The target was the ATP-dependent Clp protease adapter protein ClpS from a Caldilineaceae bacterium.

Target sequence: MVERMDVETFLSVAMNQDDPAAAVTVPGPDIATADPEVVTDRPPADVTAPLYKVLIHNDDVTPLDYVIRILRRIFMLSQELAEHVAETAHNEEVAIVVIRPRPEAEKLVGAARLQSRADGYPLTFSLEPDE

Starting nanobody (numbered sequentially along the chain): QVQLVESGGGLVQAGGSLRLSCAASGFFYLPPIEYWYRQAPGKEREWVAAIDTRTGDTRYADSVKGRFTISRDNAKNTVYLQMNSLKPEDTAVYYCNVRRLLFSKKLEEYWGQGTQVTVSA

Folding the sequences together gives this model.
Amino acid sequence: MVERMDVETFLSVAMNQDDPAAAVTVPGPDIATADPEVVTDRPPADVTAPLYKVLIHNDDVTPLDYVIRILRRIFMLSQELAEHVAETAHNEEVAIVVIRPRPEAEKLVGAARLQSRADGYPLTFSLEPDE
Amino acid sequence: QVQLVESGGGLVQAGGSLRLSCAASGFFYLPPIEYWYRQAPGKEREWVAAIDTRTGDTRYADSVKGRFTISRDNAKNTVYLQMNSLKPEDTAVYYCNVRRLLFSKKLEEYWGQGTQVTVSA
């Protein structure tokens, strides 16, 4: 017992620097109208385009390190943000990954689903309007 | 498919040295902690050493401290156990073991098939 290090104790040491930071979902403002120069910097039509939340869902099969890799490689999150998103999904069964216009959100979800299916994992993503 | 394969075991005289290897495949990222265990005939499997793959921190059972060194070659996805000053009581089947968290925080555990180390007097 004393000579054996249990998994929970050693994992605590290994993961003690991985405090879930107060999470910042990648998309900050939900509304493009926050831009004071909306009529000149970006075409105004883009500021009214419907945005969609990309949601990631918890499961009992996918390795946590794989989830973080998908979030970093496909959704381009930082390591810290990817860890926070994964922790949120673990605690709440679902978490927002990014908020993007529908065509981009669909492309990202498609890539993530394709890669996870190819790797043999049931990792699930969905889309929800950001209203 | 996840695989752990130990190698480097054999017969050695007391006072001698061996280096065990554990090659890991099928992981997208390495598990955070990698372990060596051993099981002598008629005894329960016991922990020997552990290494944190992110920090390089190591820990050892008291019975091997100062004689055994765990290390890792990240390029080869291989963990090593350098065993020096071997004693007959080190005779055992040596196993590598990794554990990782699933998305749900459930723990998943993998074992190698083991490699025999025999230390003759």

All structures and binding outcomes described here were computed, not measured.

Carrying L102S and F103L in CDR3, the binder was predicted to bind worse than the starting design, which was retained. Originally, binder L102 lay against target V61, while F103 filled a pocket formed by target I56, H57, N58, V67, A86, A89 and L123. Both swaps reduced nonpolar bulk, but the variant could not be placed reliably on the target, and neither could be singled out.

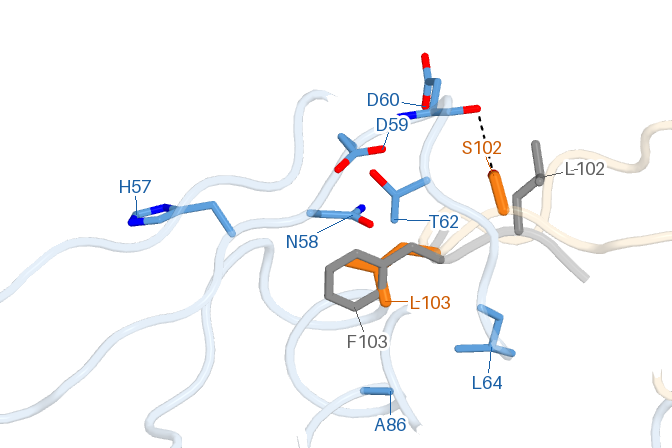
L102S and F103L near target H57, N58, D60, T62 and A86, with old side chains in gray, new ones in orange and target residues in blue. Only one of the repeated predictions is pictured each time, with dashes for its possible hydrogen bonds; some don't hold up in repeat predictions, and the text doesn't count them.

The F103L variant, without the neighboring swap, looked equivalent to the start in the predictions and was not adopted. Leucine kept the main-chain hydrogen bond to target T62 and still touched N58, V67 and A86, but no longer reached I56, H57, A89 or L123. The binder shifted, losing contacts with target F10 and R69. A smaller hydrophobic side chain apparently sufficed, even though it filled less of the pocket.

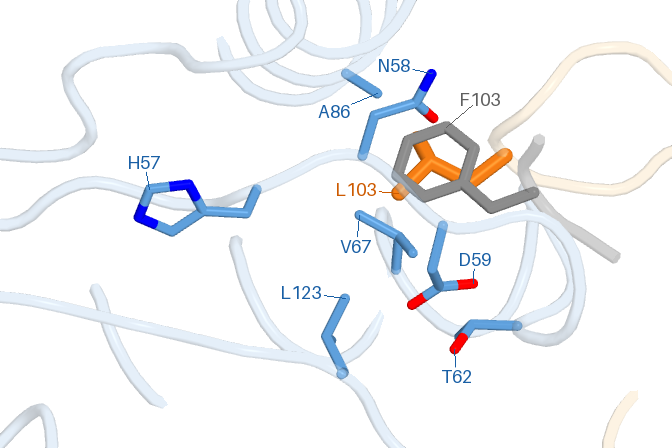
F103L among target H57, N58, T62, V67, A86 and L123.

Together, Y29G in CDR1 and T55D in CDR2 were predicted to make the binder hold the target about as tightly as before. Binder Y29 had rested on target D65 and R69, and glycine retained neither contact. Position 55 had no persistent partner as either threonine or aspartate. The tyrosine therefore seemed dispensable in this pose, and the starting design remained the best design so far.

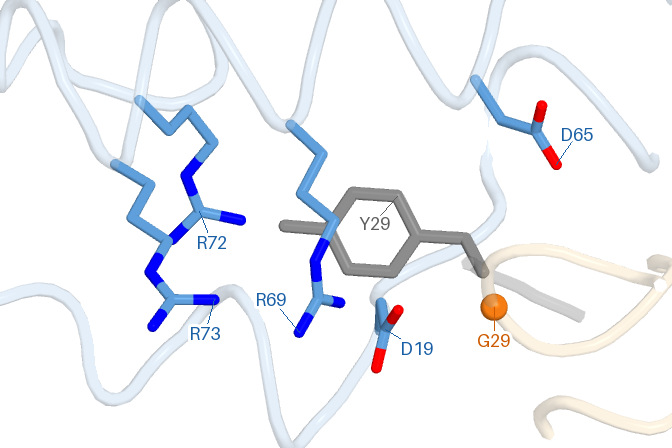
Y29G beside target D65, R69, R72 and R73.

After the CDR3 swaps L101F and L102F, predicted binding was reduced, and both were discarded. Binder L101 had lain against target L64 and shared a main-chain hydrogen bond with it, while L102 covered target V61. No dependable pose emerged for the variant. Since both positions stayed hydrophobic, the larger rings may have fitted poorly where the two backbones met, although either swap could have been responsible.

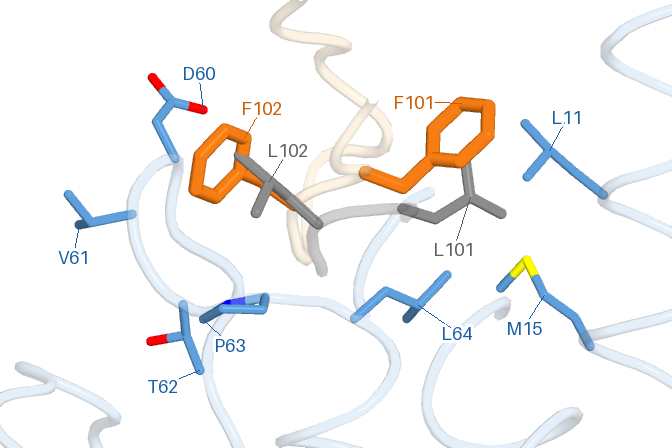
L101F and L102F near target L11, M15, V61, P63 and L64.

Introducing F103E into CDR3 of the starting design greatly loosened its predicted grip, and the swap was rejected. The phenylalanine had been enclosed by target residues including I56, V67, A89 and L123, whereas the glutamate variant found no well-defined placement. Burying a carboxylate among nonpolar groups is costly, which probably explains why this pocket tolerated leucine but not glutamate.

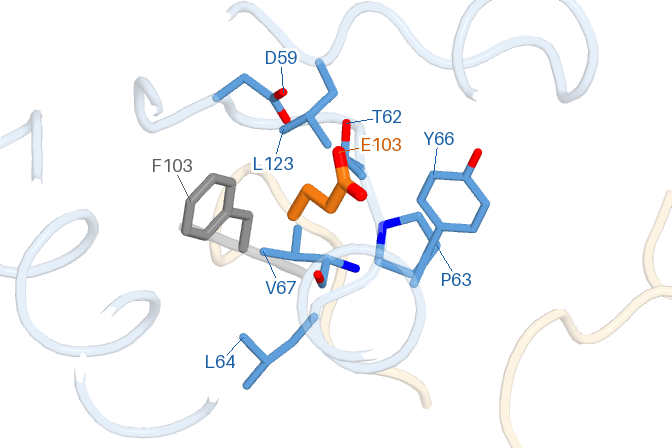
F103E, with the variant laid onto the earlier design's pose, near target T62, Y66, V67 and L123.

When L102S was examined alone, predicted binding worsened, and the starting design was kept. With serine in place of the leucine that had covered target V61, the position of the binder became uncertain. The nonpolar contact thus appeared to matter. Because F103L alone had been neutral, L102S was also the likelier cause of the decline when the two were paired.

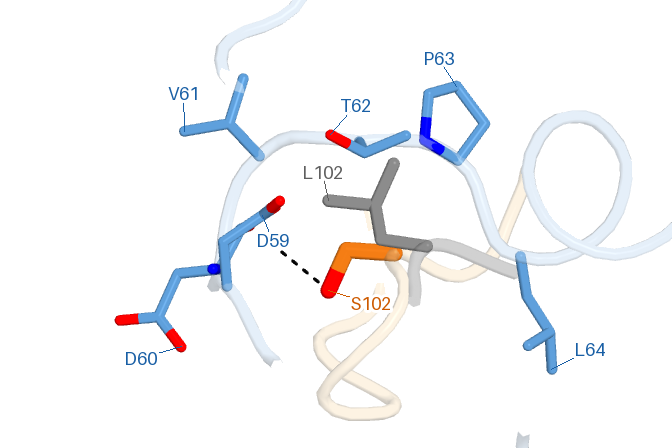
L102S beside target D60, V61, T62 and P63.

With R54G in CDR2, the binder was expected to bind much like the starting design, and the swap was not retained. Binder R54 had only grazed target Q17 and D18, and the glycine just brushed target P20. Elsewhere, binder K106 stopped resting against target D60. An arginine so loosely engaged presumably had little to contribute in this pose.

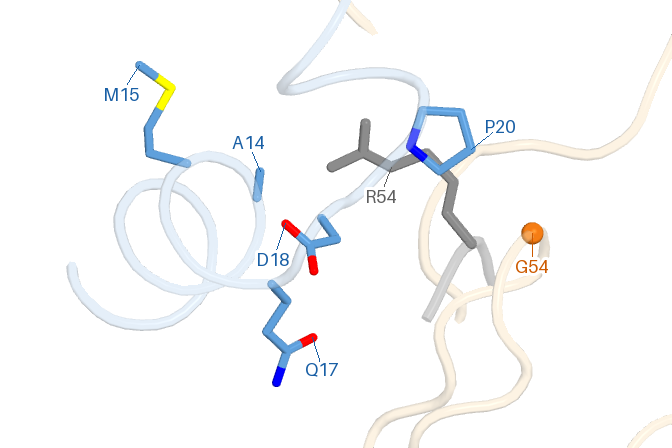
R54G near target A14, Q17, D18 and P20.

The I33F variant, altered in CDR1, appeared neither better nor worse in the predictions and was set aside. Binder I33 had sat against target F10, but the binder moved and the new ring made only a glancing contact with target T25. Binder Y35 also left target F10, while binder F28 and K106 lost their packing against target R69 and D60, respectively. The contacts did not explain why these losses were tolerated.

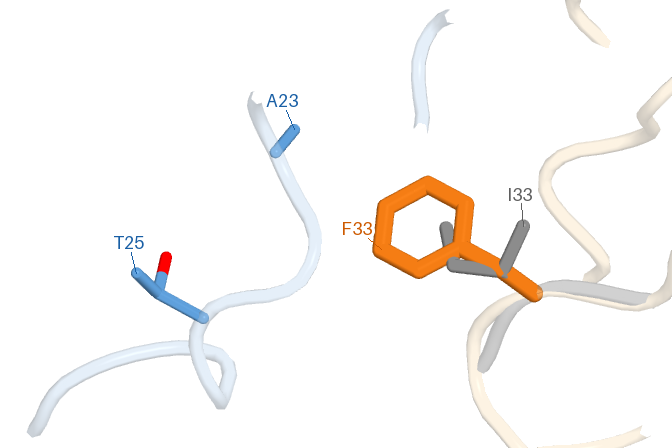
I33F, with the old binder laid onto the new pose, near target A23 and T25.

Combining R54G with the CDR3 swap K105R left the binder predicted to adhere much as before, so the starting design stood. Like the lysine, binder R105 formed a salt bridge with target E87 and lay against H90, as might be expected when positive charge and length are conserved. G54 had no lasting contact. The pose changed, and binder I33 and K106 lost their packing against target F10 and D60, respectively.

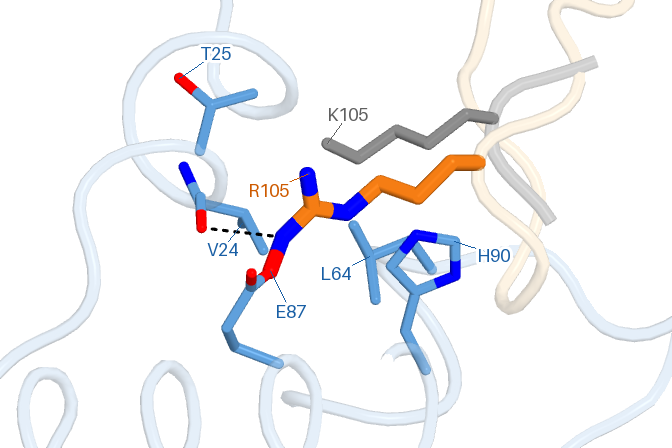
K105R near target L64, E87 and H90.

Following P31G in CDR1 and R100Y in CDR3, predicted binding improved, and this variant became the best design so far. Position 31 had no regular partner before or after, while binder Y100 took over the arginine's contact with target P63. In the altered pose, binder K105 gained target L64, although some packing against target F10, D60 and R69 was lost. Aromatic rings stack well on proline, and glycine may have relaxed CDR1, but the two contributions could not be separated.

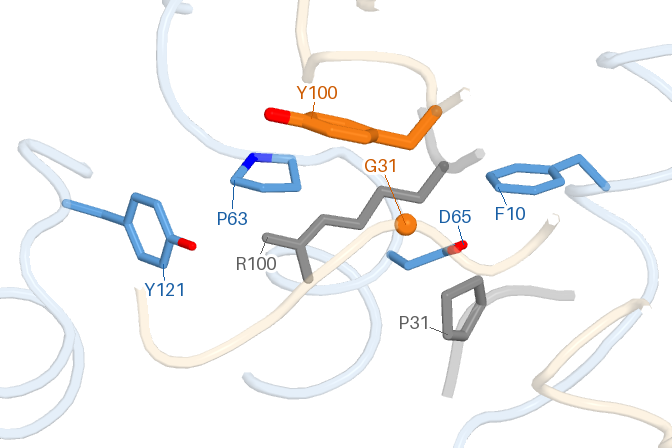
P31G and R100Y near target F10, P63, D65 and Y121.

Adding P32F in CDR1 and K105R to the best design so far strengthened its predicted grip, and both swaps were carried forward. Binder P32 had by then only skimmed target D65, and F32 found no consistent partner. R105 reproduced the lysine's contacts with target L64 and H90 and its salt bridge to E87. The binder repositioned, but these contacts offered no clear reason for the gain, and neither swap could be credited alone.

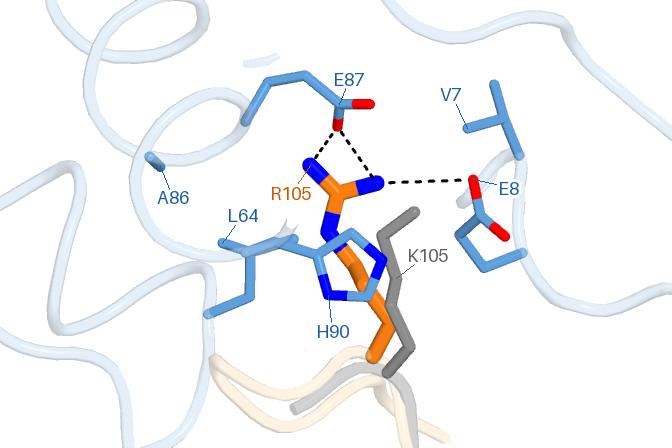
K105R, with the old binder laid onto the new pose, near target L64, A86, E87 and H90.

For the CDR1 swap L30G, the predicted consequence was better binding, and the variant became the best design so far. Binder L30 had made only slight contact with target D65, and the glycine remained loosely associated with D65, Y66 and R69. However, the pose shifted so that binder F28 settled on target P63 and binder Y29 on target Y121. Replacing a little-used side chain with flexible glycine plausibly allowed the neighboring rings to seat themselves.

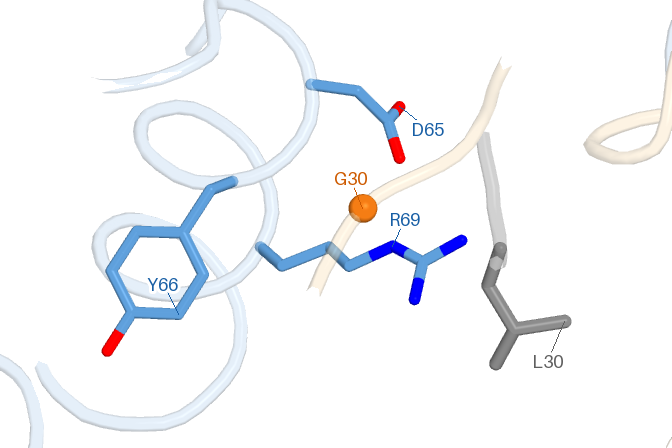
L30G, with the old binder laid onto the new pose, near target D65, Y66 and R69.

Bearing L107Y in CDR3, the binder was predicted to bind far worse than the best design so far, and the leucine was kept. Both side chains contacted target V7 in the N-terminal helix. With tyrosine, however, binder F28 left target P63, and binder Y29 exchanged target D119 and Y121 for R69. A new salt bridge between binder R54 and target D65 did not compensate. The bulkier ring may have disturbed the fit against the helix, with effects reaching CDR1.

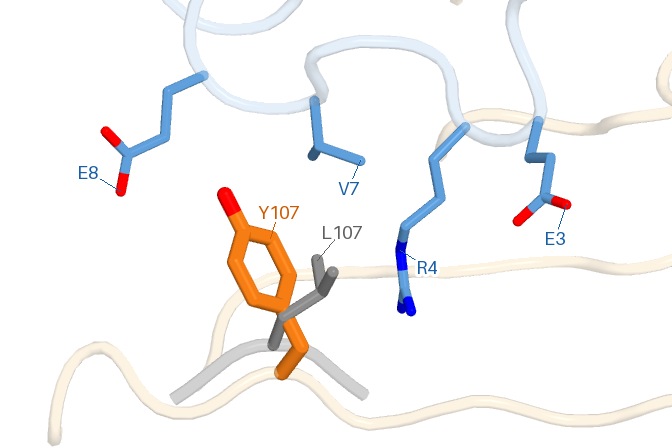
L107Y beside target E3, R4, V7 and E8.

The L102S variant of the best design so far looked like a step backward in the predictions and was dropped. Serine still touched target D60 and V61, as leucine had, and added a hydrogen bond to the D60 backbone. The shifted binder also gained backbone hydrogen bonds to target A14 and V61 and a contact with M15, but binder Y29 lost target D119 and Y121, and binder R54 lost D65. The added polar bonds seemed a poor substitute for leucine's nonpolar surface.

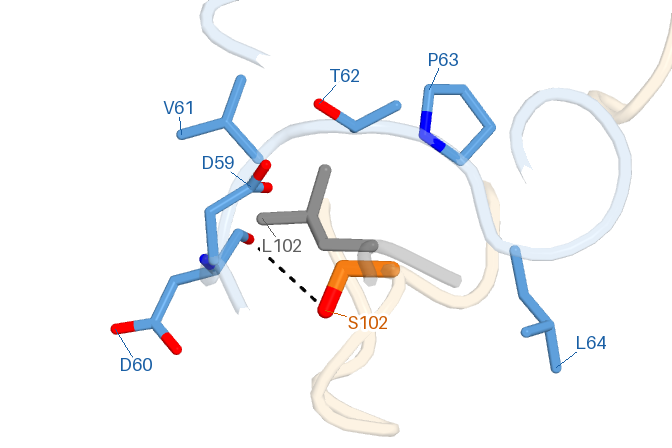
L102S near target D59, D60, V61 and T62.

Applied to the best design so far, R54G made the binder hold the target less tightly in the predictions and was not kept. Binder R54 now lay against acidic target D65, a contact glycine could not maintain. The pose moved, separating binder F28 from target P63 and breaking the hydrogen bond from the binder G31 backbone to D65. A swap that had been neutral earlier probably became costly because the arginine had since acquired a partner.

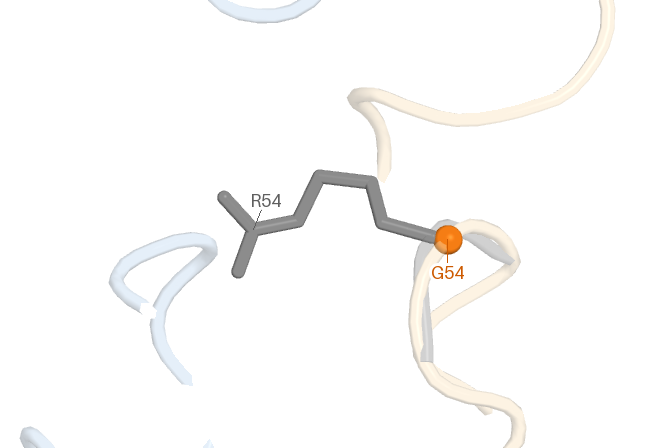
R54G, with the old binder laid onto the new pose and no target residue close enough to be drawn.

After F28T in CDR1 was combined with L102S, predicted binding was sharply reduced, and the pair was rejected. Binder T28 gave up the ring's contact with target P63 and formed a backbone hydrogen bond to Y121, while S102 again bonded to the target D60 backbone. In the rearranged complex, binder F27 reached target Y121, but binder Y29 lost Y66 and Y121. The decline exceeded that of L102S alone, suggesting that removing the F28 ring added to the cost.

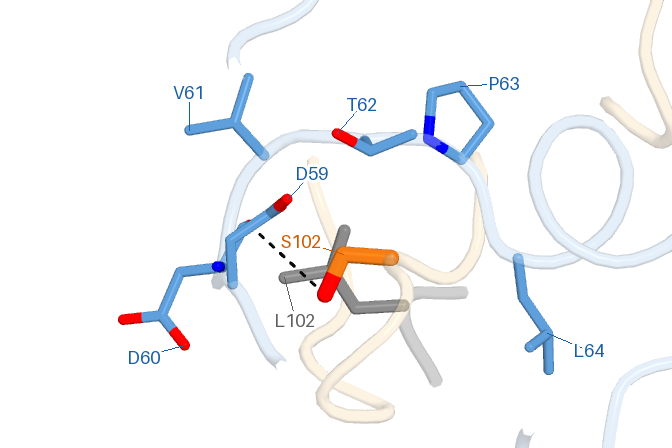
L102S from the F28T and L102S variant, with the old binder laid onto the new pose, near target D60, V61 and P63.

Placing T55D and L102S on the best design so far markedly loosened its predicted grip, and neither was adopted. Binder T55 had lightly touched target A14, whereas D55 had no stable partner, and S102 behaved as before. Despite new polar contacts from CDR3, the displaced binder lost the links from its F28, G31 and I33 to target P63, D65 and L11, respectively. T55D apparently compounded the effect of L102S. It had been tolerated alongside Y29G, so any penalty probably depended on the pose.

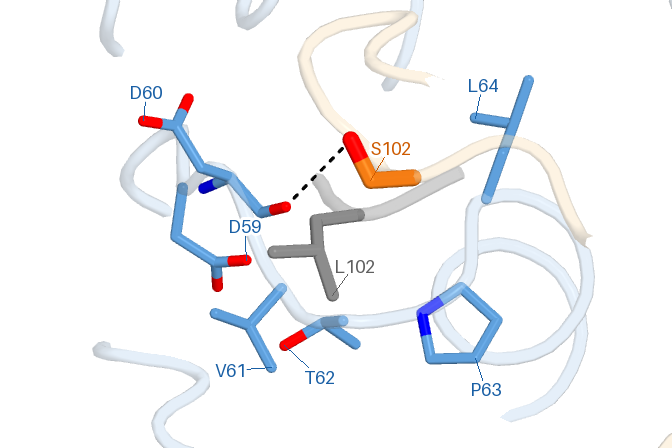
L102S from the T55D and L102S variant, near target D59, D60, V61 and T62.

The best design overall carried L30G, P31G, P32F, R100Y and K105R. It was predicted to bind far better than the start, with moderate confidence in the modelled interface.

Final sequence: QVQLVESGGGLVQAGGSLRLSCAASGFFYGGFIEYWYRQAPGKEREWVAAIDTRTGDTRYADSVKGRFTISRDNAKNTVYLQMNSLKPEDTAVYYCNVRYLLFSRKLEEYWGQGTQVTVSA

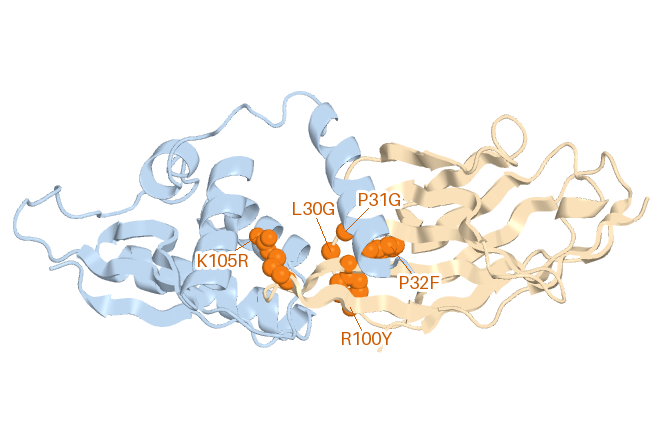
The final complex, with the target in pale blue, the binder in pale orange and side chains that differ from the start as orange spheres.

Overall, the predictions favored a CDR3 that ran along target D59 to L64, secured by main-chain hydrogen bonds from binder positions 101, 103 and 104. Position 103 called for a hydrophobic side chain in the pocket lined by target I56, V67, A86 and L123, with phenylalanine and leucine both serving. Leucine was preferred at 102 against target V61 and at 107 against target V7. Position 105 accepted lysine or arginine beside target H90 and E87, although the salt bridge was not evident in the final model.

Around this core, the favored arrangement placed binder F28 and Y100 on target P63, and binder Y29 against target Y66, D119 and Y121. Glycine at 30 appeared to enable the CDR1 contacts, after which arginine at 54 became useful beside target D65. Binder I33 and CDR2 covered the helix around target F10.

The predictions disfavored glutamate at 103, serine at 102, paired phenylalanines at 101 and 102, tyrosine at 107 and, in the later pose, glycine at 54. F28T and T55D also looked unfavorable there, though only in combination with L102S. Extra hydrogen bonds or salt bridges did not rescue variants that lost the aromatic contacts of CDR1.